Scientist: The target is a DUF4431 domain-containing protein from Enterobacterales, with this sequence: MLKEIWKSIFCFMIVFSSFSASATCLKEGDKVSLTGVVSEKLYYGPPGWGEDKANDEKLHEWILHLKQPLTCVTDADTDNQNWNQDVQLIMRDSNDYKANKSLLGKVVSIDGVIFLAETGYHMTPVLLDDAKFEVAGK

The starting minibinder is: SILKFVKRVLRKLIRKVKGNPEKSSILKNLLKNVGKNPELLMEVYMIMKFSYDPEEILERLIKFYKEDGKKYGV

The two are predicted to dock like this:
């Protein structure tokens, strides 16, 4: 009886160790599927980048507010508290912005490629490049 | 941090231009020096921030290096 209880405790501890060993960070270039609420947010571009809003270019960027925050992204700028909660979407087919407009404000799943900010046109430290909306119910 | 951002983008551009010794040398010199010179770091950062894409960043960094590099010790 004591001998069998000890074997069960040992097996349980081994299972816990196995779960800890499998975590890895996402990296730029990884293909992922992310779920969250998508919205279109206003930002300001050249020439003033928000310092002269009357004359600055208006940038309407699509932001996915993640259901599950990202845990680890190699080389991402983690200085902002919300660096892992919001991901800007880049749709390479410009028709997709029009086609998916009715999904703004809704929970969606997006397939795409992890991408790190390079310019002032990138509003979040981590982006999803070549973003494609998943078909509902699949 | 600004420094981590600038170094990451410079390393990415260096990979992009491996086949061009002049451009590679310029970018490697900038990478070596941005951690040592805050004024250089901010100039390089502003070029990156106010560019449309990596191709524009590269063009503007090469121009900056050739026109103003000596002012920043590069």
């Amino acid at each position: 009886m004591l001998k069998e209880i000890w074997k069960s405790i040992f097996c349980f501890m081994i299972v816990f160790s196995s779960f800890s060993a499998s975590a890895t960070c996402l990296k730029e270039g990884d293909k992922v599927s992310l779920t969250g609420v998508v919205s279109e947010k206003l930002y300001y571009g050249p020439p003033g980048w928000g310092e002269d809003k009357a004359n600055d270019e208006k940038l309407h960027e699509w932001i996915l507010h993640l259901k599950q925050p990202l845990t680890c992204v190699t080389d991402a700028d983690t200085d902002n508290q919300n660096w892992n909660q919001d991901v800007q979407l880049i749709m390479r087919d410009s028709n997709d912005y029009k086609a998916n407009k009715s999904l703004l404000g809704k929970v969606v799943s997006i397939d795409g490629v992890i991408f790190l900010a390079e310019t002032g046109y990138h509003m979040t430290p981590v982006l999803l490049d070549d973003a494609k909306f998943e078909v509902a119910g699949k | 941090s600004i420094l981590k951002f600038v170094k990451r983008v410079l390393r990415k551009l260096i990979r992009k231009v491996k086949g061009n010794p002049e451009k590679s040398s310029i970018l490697k010199n900038l990478l070596k020096n941005v951690g040592k010179n805050p004024e250089l770091l901010m100039e390089v950062y502003m070029i990156m921030k106010f560019s449309y894409d990596p191709e524009e960043i590269l063009e503007r960094l090469i121009k900056f290096y050739k026109e103003d590099g000596k002012k920043y010790g590069v």

Colleague: All structures and binding outcomes here are a model's predictions, not measurements.

Scientist: Take Phe50→Tyr, in the binder's third helix. The phenylalanine rests against target Trp49. What does a hydroxyl do there?

Colleague: Predicted binding is reduced, so the starting design remains our reference. Tyr50 still meets Trp49, but its hydroxyl finds no hydrogen bond to the target, and binder Ser1 loses its backbone bond to target Asp77. An unpartnered polar group may be costly here.

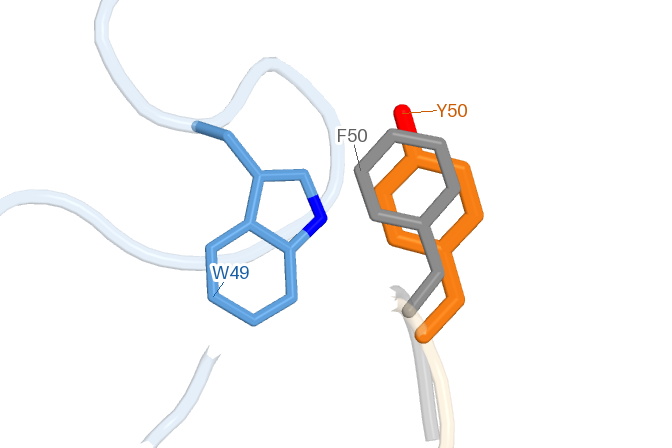
Phe50→Tyr beside target Trp49, with the old side chain gray, the new one orange and target residues blue. Throughout, dashed lines are the polar contacts of just the one model drawn; some don't hold up in repeat predictions, and the text doesn't count them.

Scientist: What about Lys49→Asn/Ser51→Gly/Tyr52→Phe? Binder Lys49 bonds backbone to backbone with target Gly120. In the following loop, Ser51 grazes target Thr119 and Tyr121, and Tyr52 leans on Tyr121.

Colleague: This variant is much less likely to bind, by the model, which cannot place it reliably. Glycine might loosen the loop, but the three edits can't be separated.

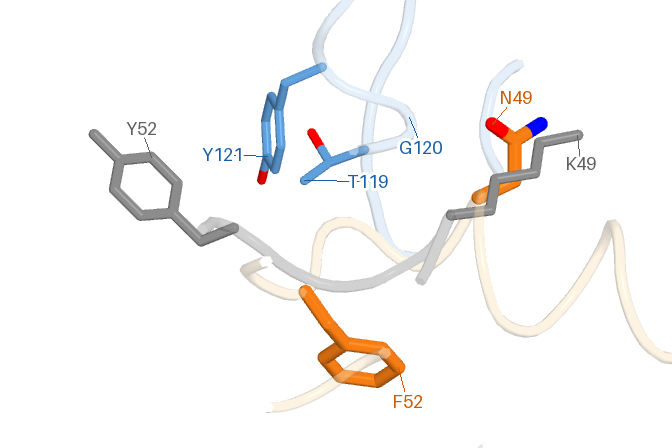
Lys49→Asn and Tyr52→Phe, shown with target Thr119, Gly120 and Tyr121.

Scientist: And Met48→Asn? That third-helix methionine only brushes target Glu118, Thr119 and Gly120.

Colleague: It is predicted to destabilize the complex greatly. Asn48 brushes the same residues, so contacts don't explain it. Asparagine is polar and a poor helix former, and may support the binder's fold less well.

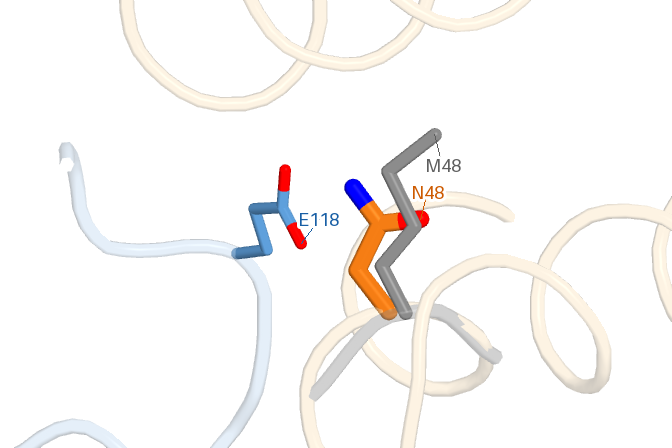
Met48→Asn near target Glu118.

Scientist: Consider Arg8→Asn/Ser51→Lys/Tyr52→Phe. Arg8, in the first helix, lies against target Leu116 and hydrogen-bonds to the backbone of Ala117. Ser51 and Tyr52 sit by target Tyr121.

Colleague: Predicted binding drops sharply, and no dependable pose emerges. Asparagine probably lacks arginine's reach, though either loop edit could also be responsible.

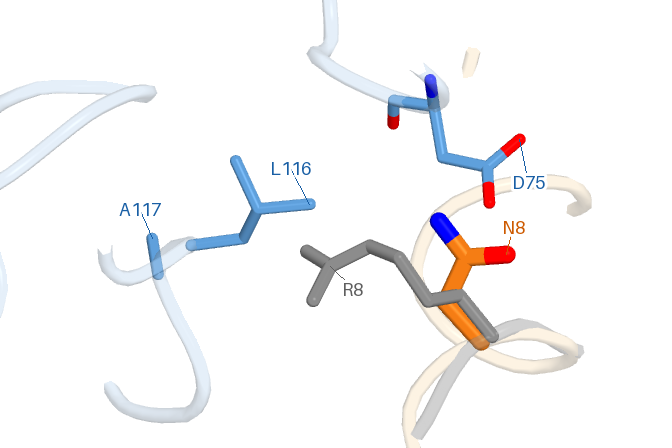
Arg8→Asn with target Asp75, Leu116 and Ala117, the variant overlaid on the reference pose.

Scientist: How does Ser1→Glu/Arg8→Val/Tyr52→Gly fare? Ser1 makes backbone hydrogen bonds to target Asp77 and Asp79, while Arg8 meets target Leu116 and Ala117, and Tyr52 meets Tyr121.

Colleague: The model finds it far less likely to bind and settles on no clear placement. Glutamate could repel the aspartates, valine has no side-chain hydrogen-bond donor, and glycine removes a ring. Any of these might contribute.

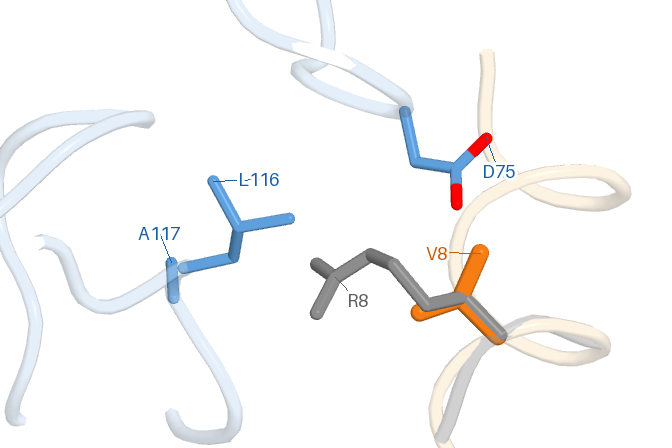
Arg8→Val with target Asp75, Leu116 and Ala117, the variant superposed on the reference pose.

Scientist: What about Tyr52→Arg, replacing the loop ring that rests on target Tyr121?

Colleague: Predicted binding is improved, and this becomes the reference. Arg52 still lies against Tyr121, now hydrogen-bonds to it, and forms a salt bridge with target Glu57. Binder Lys12, Lys49 and Phe50 gain packing against target Glu28, Trp49 and Pro46 respectively, although Ser1 lets go of Asp77. Arginine's length and charge seem to suit an aromatic ring with an acid nearby, but the benefit may also come from closer seating overall.

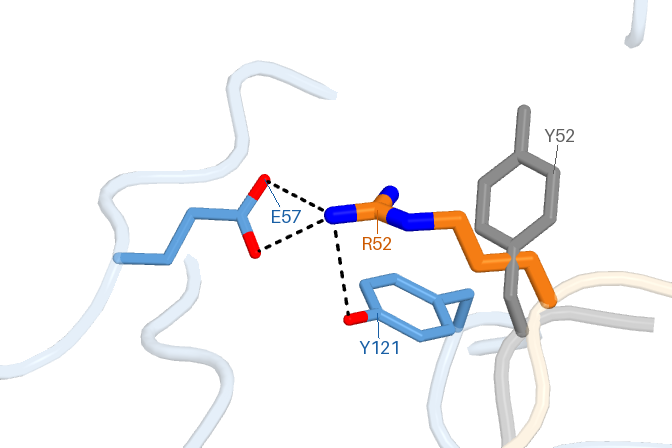
Tyr52→Arg with target Glu57 and Tyr121.

Scientist: With Arg52 in place, what does Phe50→Tyr do? The phenylalanine now touches target Pro46, Pro47 and Trp49.

Colleague: A large destabilization of the complex is predicted. Tyr50 keeps only Trp49, and binder Lys12 no longer packs against target Glu28. In this setting the hydroxyl seems to shift the ring off the prolines.

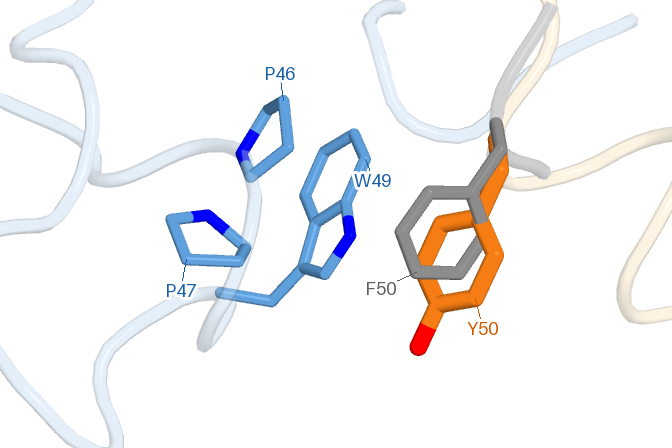
Phe50→Tyr with target Pro46, Pro47 and Trp49.

Scientist: And Phe50→Tyr/Pro54→Ser/Tyr65→Lys? Phe50 covers that same patch. In the fourth helix, Pro54 just reaches target Glu118, and Tyr65 makes no lasting target contact.

Colleague: This variant is more likely to bind, by the model, and all three edits enter the reference. Tyr50 packs against both prolines and Trp49, and hydrogen-bonds to Trp49 and the Pro47 backbone. Binder Ile57 comes to rest on target Glu118 and Thr119. Ser54 still hardly reaches Glu118, and Lys65 stays out of contact. Since tyrosine alone was unfavorable, one or both fourth-helix edits probably adjust how the binder sits.

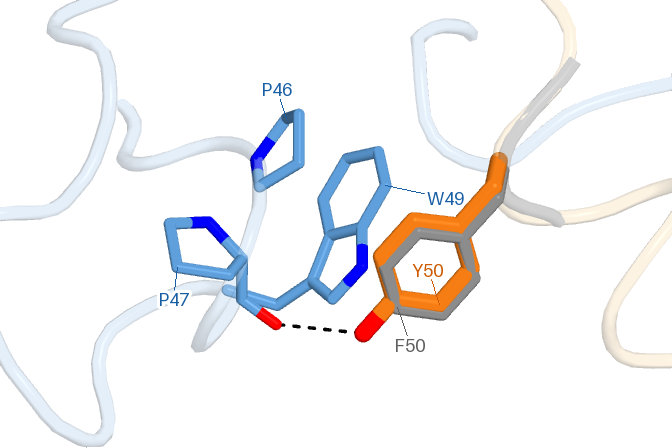
Phe50→Tyr, one of three edits, against target Pro46, Pro47 and Trp49.

Scientist: Next is Ser51→Leu. In this reference, the loop serine has a backbone hydrogen bond with target Thr119.

Colleague: Predicted binding is heavily reduced, with no trustworthy pose. Leucine has the same backbone groups, so I suspect its bulk crowds the site or reshapes the loop. That fits the earlier lysine variant, while the glycine variant hints that smallness isn't enough, though both carried other edits.

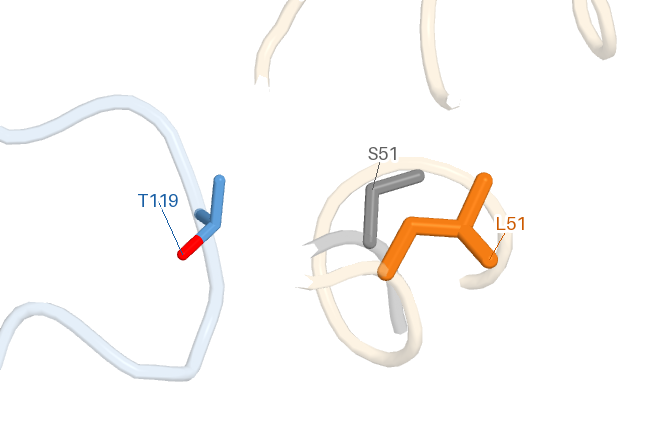
Ser51→Leu beside target Thr119.

Scientist: What happens with Arg52→Phe? The arginine pairs with target Glu57 and lies along Tyr121.

Colleague: Predicted binding is essentially unchanged, and the reference keeps arginine. Phe52 has no salt bridge and only skims target Thr119 and Tyr121. The bridge therefore looks dispensable in this design, perhaps because other contacts now hold the binder in place.

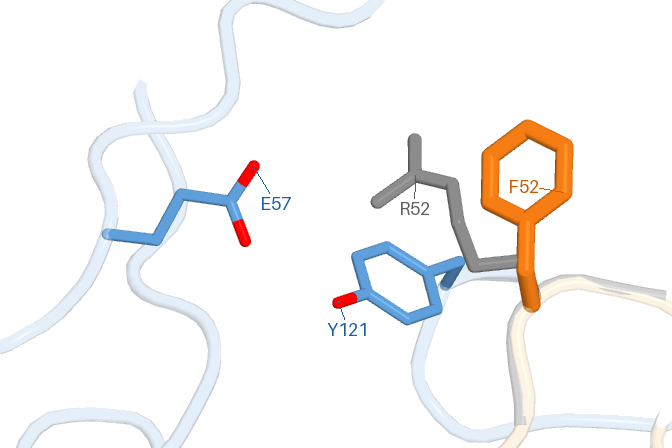
Arg52→Phe with target Glu57 and Tyr121.

Scientist: Take Arg8→Pro/Met48→Phe/Lys49→Glu. Arg8 touches target Asp75, Leu116 and Ala117, and Met48 grazes the stretch from Glu118 to Gly120. Lys49 lies on target Trp49 and bonds to the Gly120 backbone.

Colleague: Together they are predicted to destabilize the complex severely. Pro8 keeps only Asp75, Glu49 holds Gly120 but leaves Trp49, and Phe48 stays marginal. Binder Ser1, Tyr50 and Ser51 also lose contacts. Binder Lys4 gains a salt bridge to target Asp79 and Phe5 reaches Ala117, without compensating. Proline may disrupt the first helix, and glutamate may be unwelcome on this acidic surface, but neither is isolated.

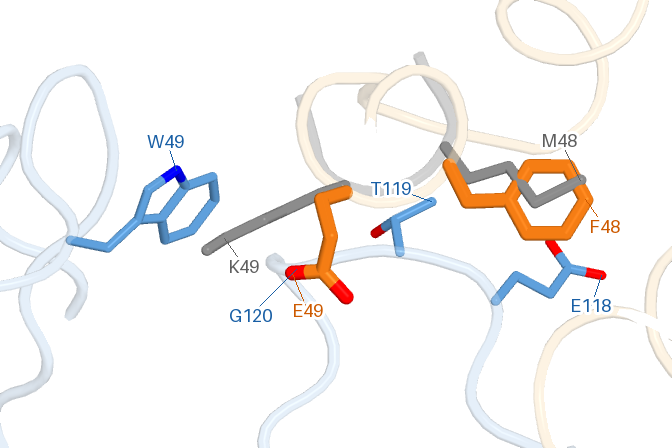
Lys49→Glu and Met48→Phe with target Trp49, Glu118, Thr119 and Gly120.

Scientist: And Ser1→Ala/Lys49→Phe/Ser54→Phe? Ser1 bonds through its backbone to target Asp79, Lys49 meets target Trp49 and Gly120, and Ser54 sits just within reach of Glu118.

Colleague: By the model, binding is much less likely. Phe49 packs against Trp49 and Gly120 and keeps the backbone bond, while Phe54 presses on Glu118. However, Ala1 scarcely reaches Asp79, and binder Tyr50 loses both target prolines, including its hydrogen bond to Pro47. The added rings may gain local contact at the expense of the wider fit.

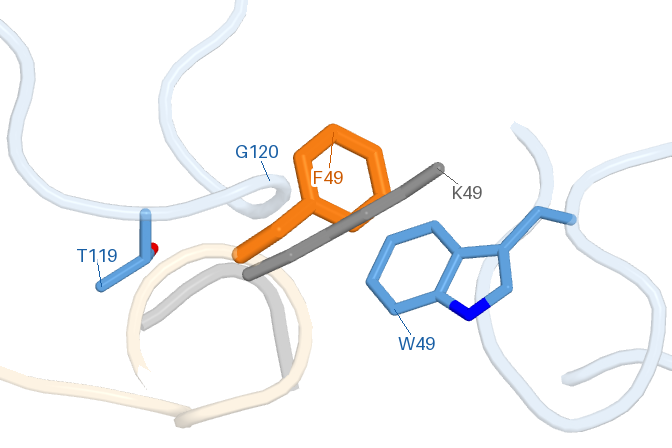
Lys49→Phe with target Trp49, Thr119 and Gly120.

Scientist: What about Ile57→Asn? This fourth-helix isoleucine sits against target Glu118 and Thr119.

Colleague: The edit reduces predicted binding. Asn57 makes only glancing contact with Glu118, and binder Ser1 loses target Asp79. Binder Val9 and Ser54 pick up packing and a hydrogen bond with Glu118, respectively, yet that isn't enough. A nonpolar side chain probably covers the carbon-rich parts of Glu118 and Thr119 better.

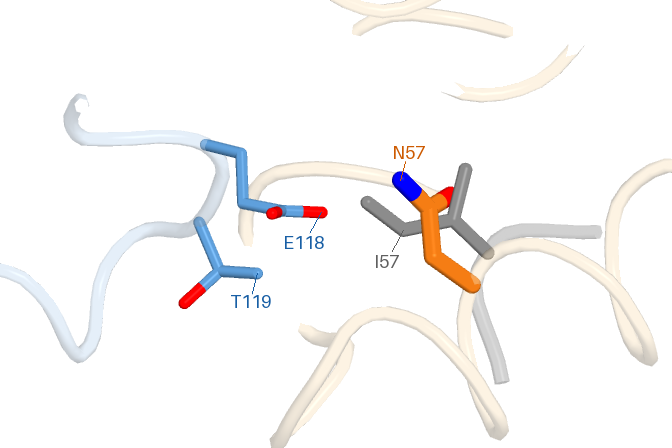
Ile57→Asn with target Glu118 and Thr119.

Scientist: Suppose we apply Tyr50→Phe. The tyrosine packs against target Pro46, Pro47 and Trp49, with hydrogen bonds to the last two.

Colleague: The variant is about as likely to bind, by the model, and Tyr50 stays. Phe50 loses the hydrogen bonds but keeps the packing, so the ring seems to be what matters. This also points to Pro54→Ser, Tyr65→Lys or both as the source of the earlier gain.

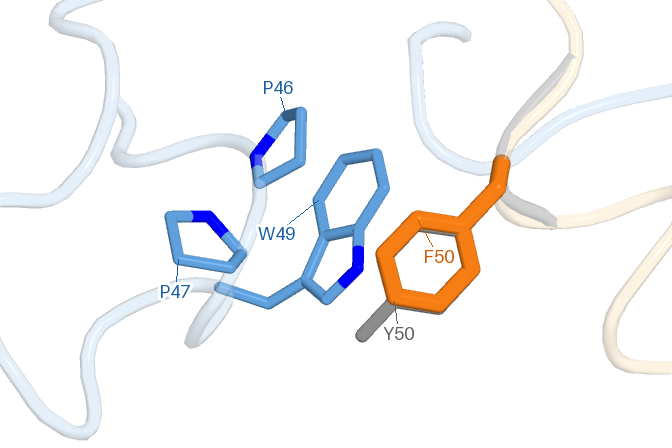
Tyr50→Phe with target Pro46, Pro47 and Trp49.

Scientist: What does Ser54→Phe do alone, where the serine hardly meets target Glu118?

Colleague: Predicted binding falls steeply. Phe54 packs against Glu118, but binder Lys12 loses its packing on target Glu28 and Glu118, and Tyr50 loses its packing on Pro47. The ring probably acts as a wedge. This edit could also account for much of the loss in the triple variant that contained it.

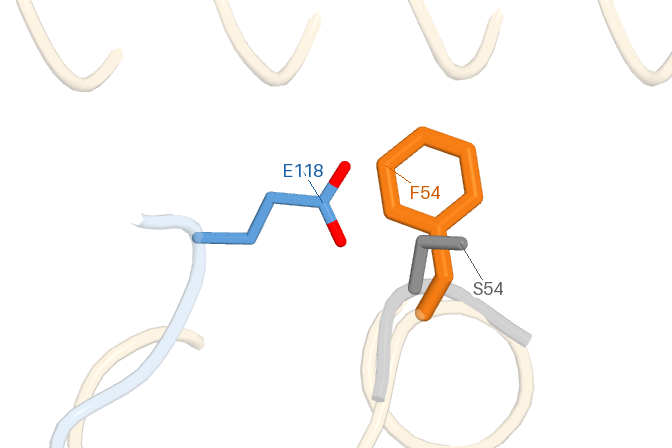
Ser54→Phe beside target Glu118.

Scientist: Consider Phe5→Val/Lys49→Tyr/Arg52→His. Phe5, in the first helix, rests on target Glu118. Lys49 meets target Trp49 and Gly120, and Arg52 meets Glu57 and Tyr121.

Colleague: The combination is predicted to be strongly destabilizing, and the binder docks differently. Val5 now lies against target Trp49 and Gly120, while Tyr49 and His52 have no stable contact. Changing three interface residues apparently undoes the original arrangement, though no single edit can be blamed.

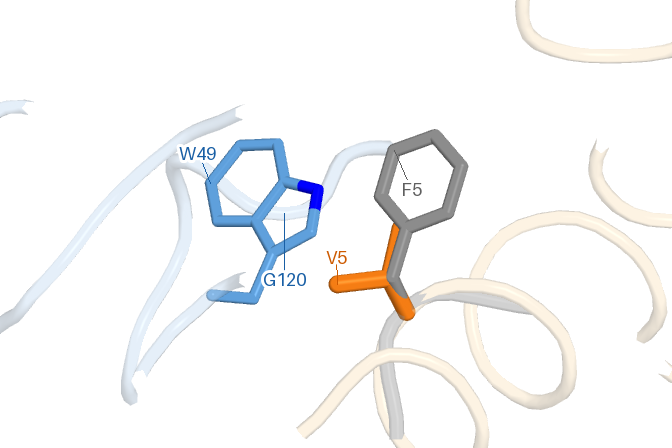
Phe5→Val with target Trp49 and Gly120, the reference binder overlaid on the variant's pose.

Scientist: And Arg52→Lys, keeping the positive charge where arginine pairs with target Glu57 and rests on Tyr121?

Colleague: There is little change in predicted binding, so Arg52 remains. Lys52 packs against Tyr121 without the salt bridge. Binder Val9 gains contact with target Glu118, while Ser1 loses Asp79 and Tyr50 its packing on Pro47. As with phenylalanine, the position appears tolerant in this design.

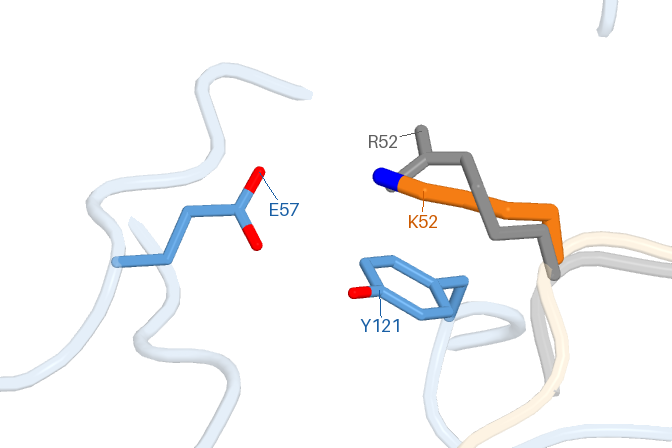
Arg52→Lys with target Glu57 and Tyr121.

Scientist: What about Asp68→Glu, at a fourth-helix position with no regular target contact?

Colleague: Predicted binding is much the same, and the edit isn't kept. Glu68 also stays clear of the target, so an extra methylene with the same charge presumably matters little.

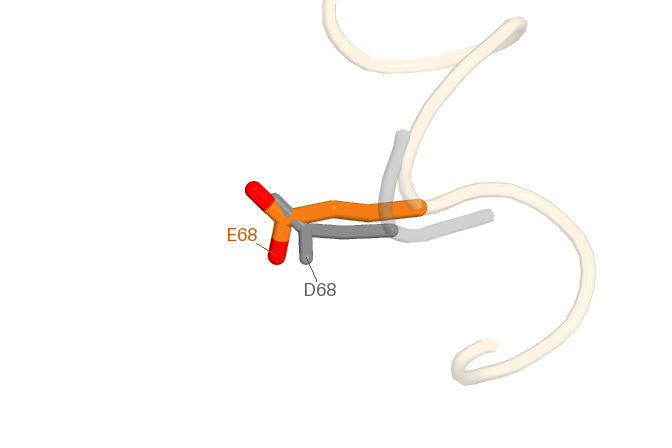
Asp68→Glu, with no target residue near enough to be drawn.

Scientist: Which design comes out best overall?

Colleague: The one carrying Phe50→Tyr/Tyr52→Arg/Pro54→Ser/Tyr65→Lys. The model is confident in its interface and finds it far more likely to bind than the start.

Its sequence is: SILKFVKRVLRKLIRKVKGNPEKSSILKNLLKNVGKNPELLMEVYMIMKYSRDSEEILERLIKFKKEDGKKYGV

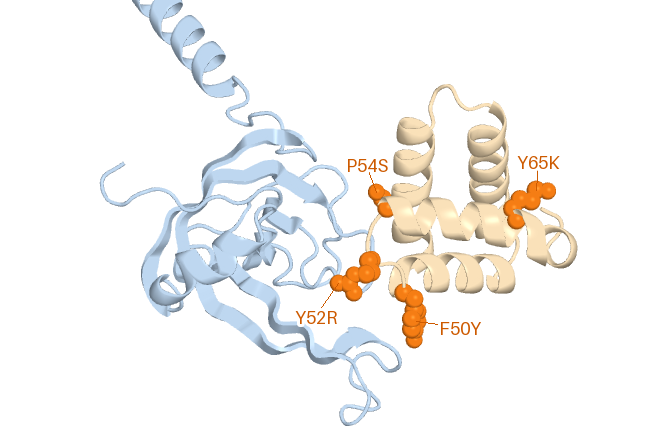
The whole final complex, with the target pale blue, the binder pale orange and side chains that differ from the start as orange spheres.

Scientist: So what does this target want from a binder?

Colleague: The predictions favor a close fit around the target's Leu116 to Tyr121 stretch and its Pro46, Pro47 and Trp49 patch. From the binder's first helix, Phe5 covers Glu118, Arg8 reaches Asp75, Leu116 and Ala117, and Lys12 forms salt bridges with Glu28 and Glu118. Binder Lys49 lies on target Trp49 and bonds to the Gly120 backbone. These suggest long, positive side chains alongside an aromatic ring, though none of those positions was edited alone.

Single edits give firmer guidance. The model prefers methionine to asparagine at binder position 48, serine to leucine at 51, serine to phenylalanine at 54, and nonpolar isoleucine to asparagine at 57. A ring suits 50, with tyrosine matching phenylalanine only alongside the fourth-helix edits. Arginine beats the original tyrosine at 52, although lysine or phenylalanine does about as well in the final design.

Above all, the predictions argue against bulk at 51 and 54, asparagine at 48 and 57, and any new contact that costs the ring at 50 its hold on the target's prolines.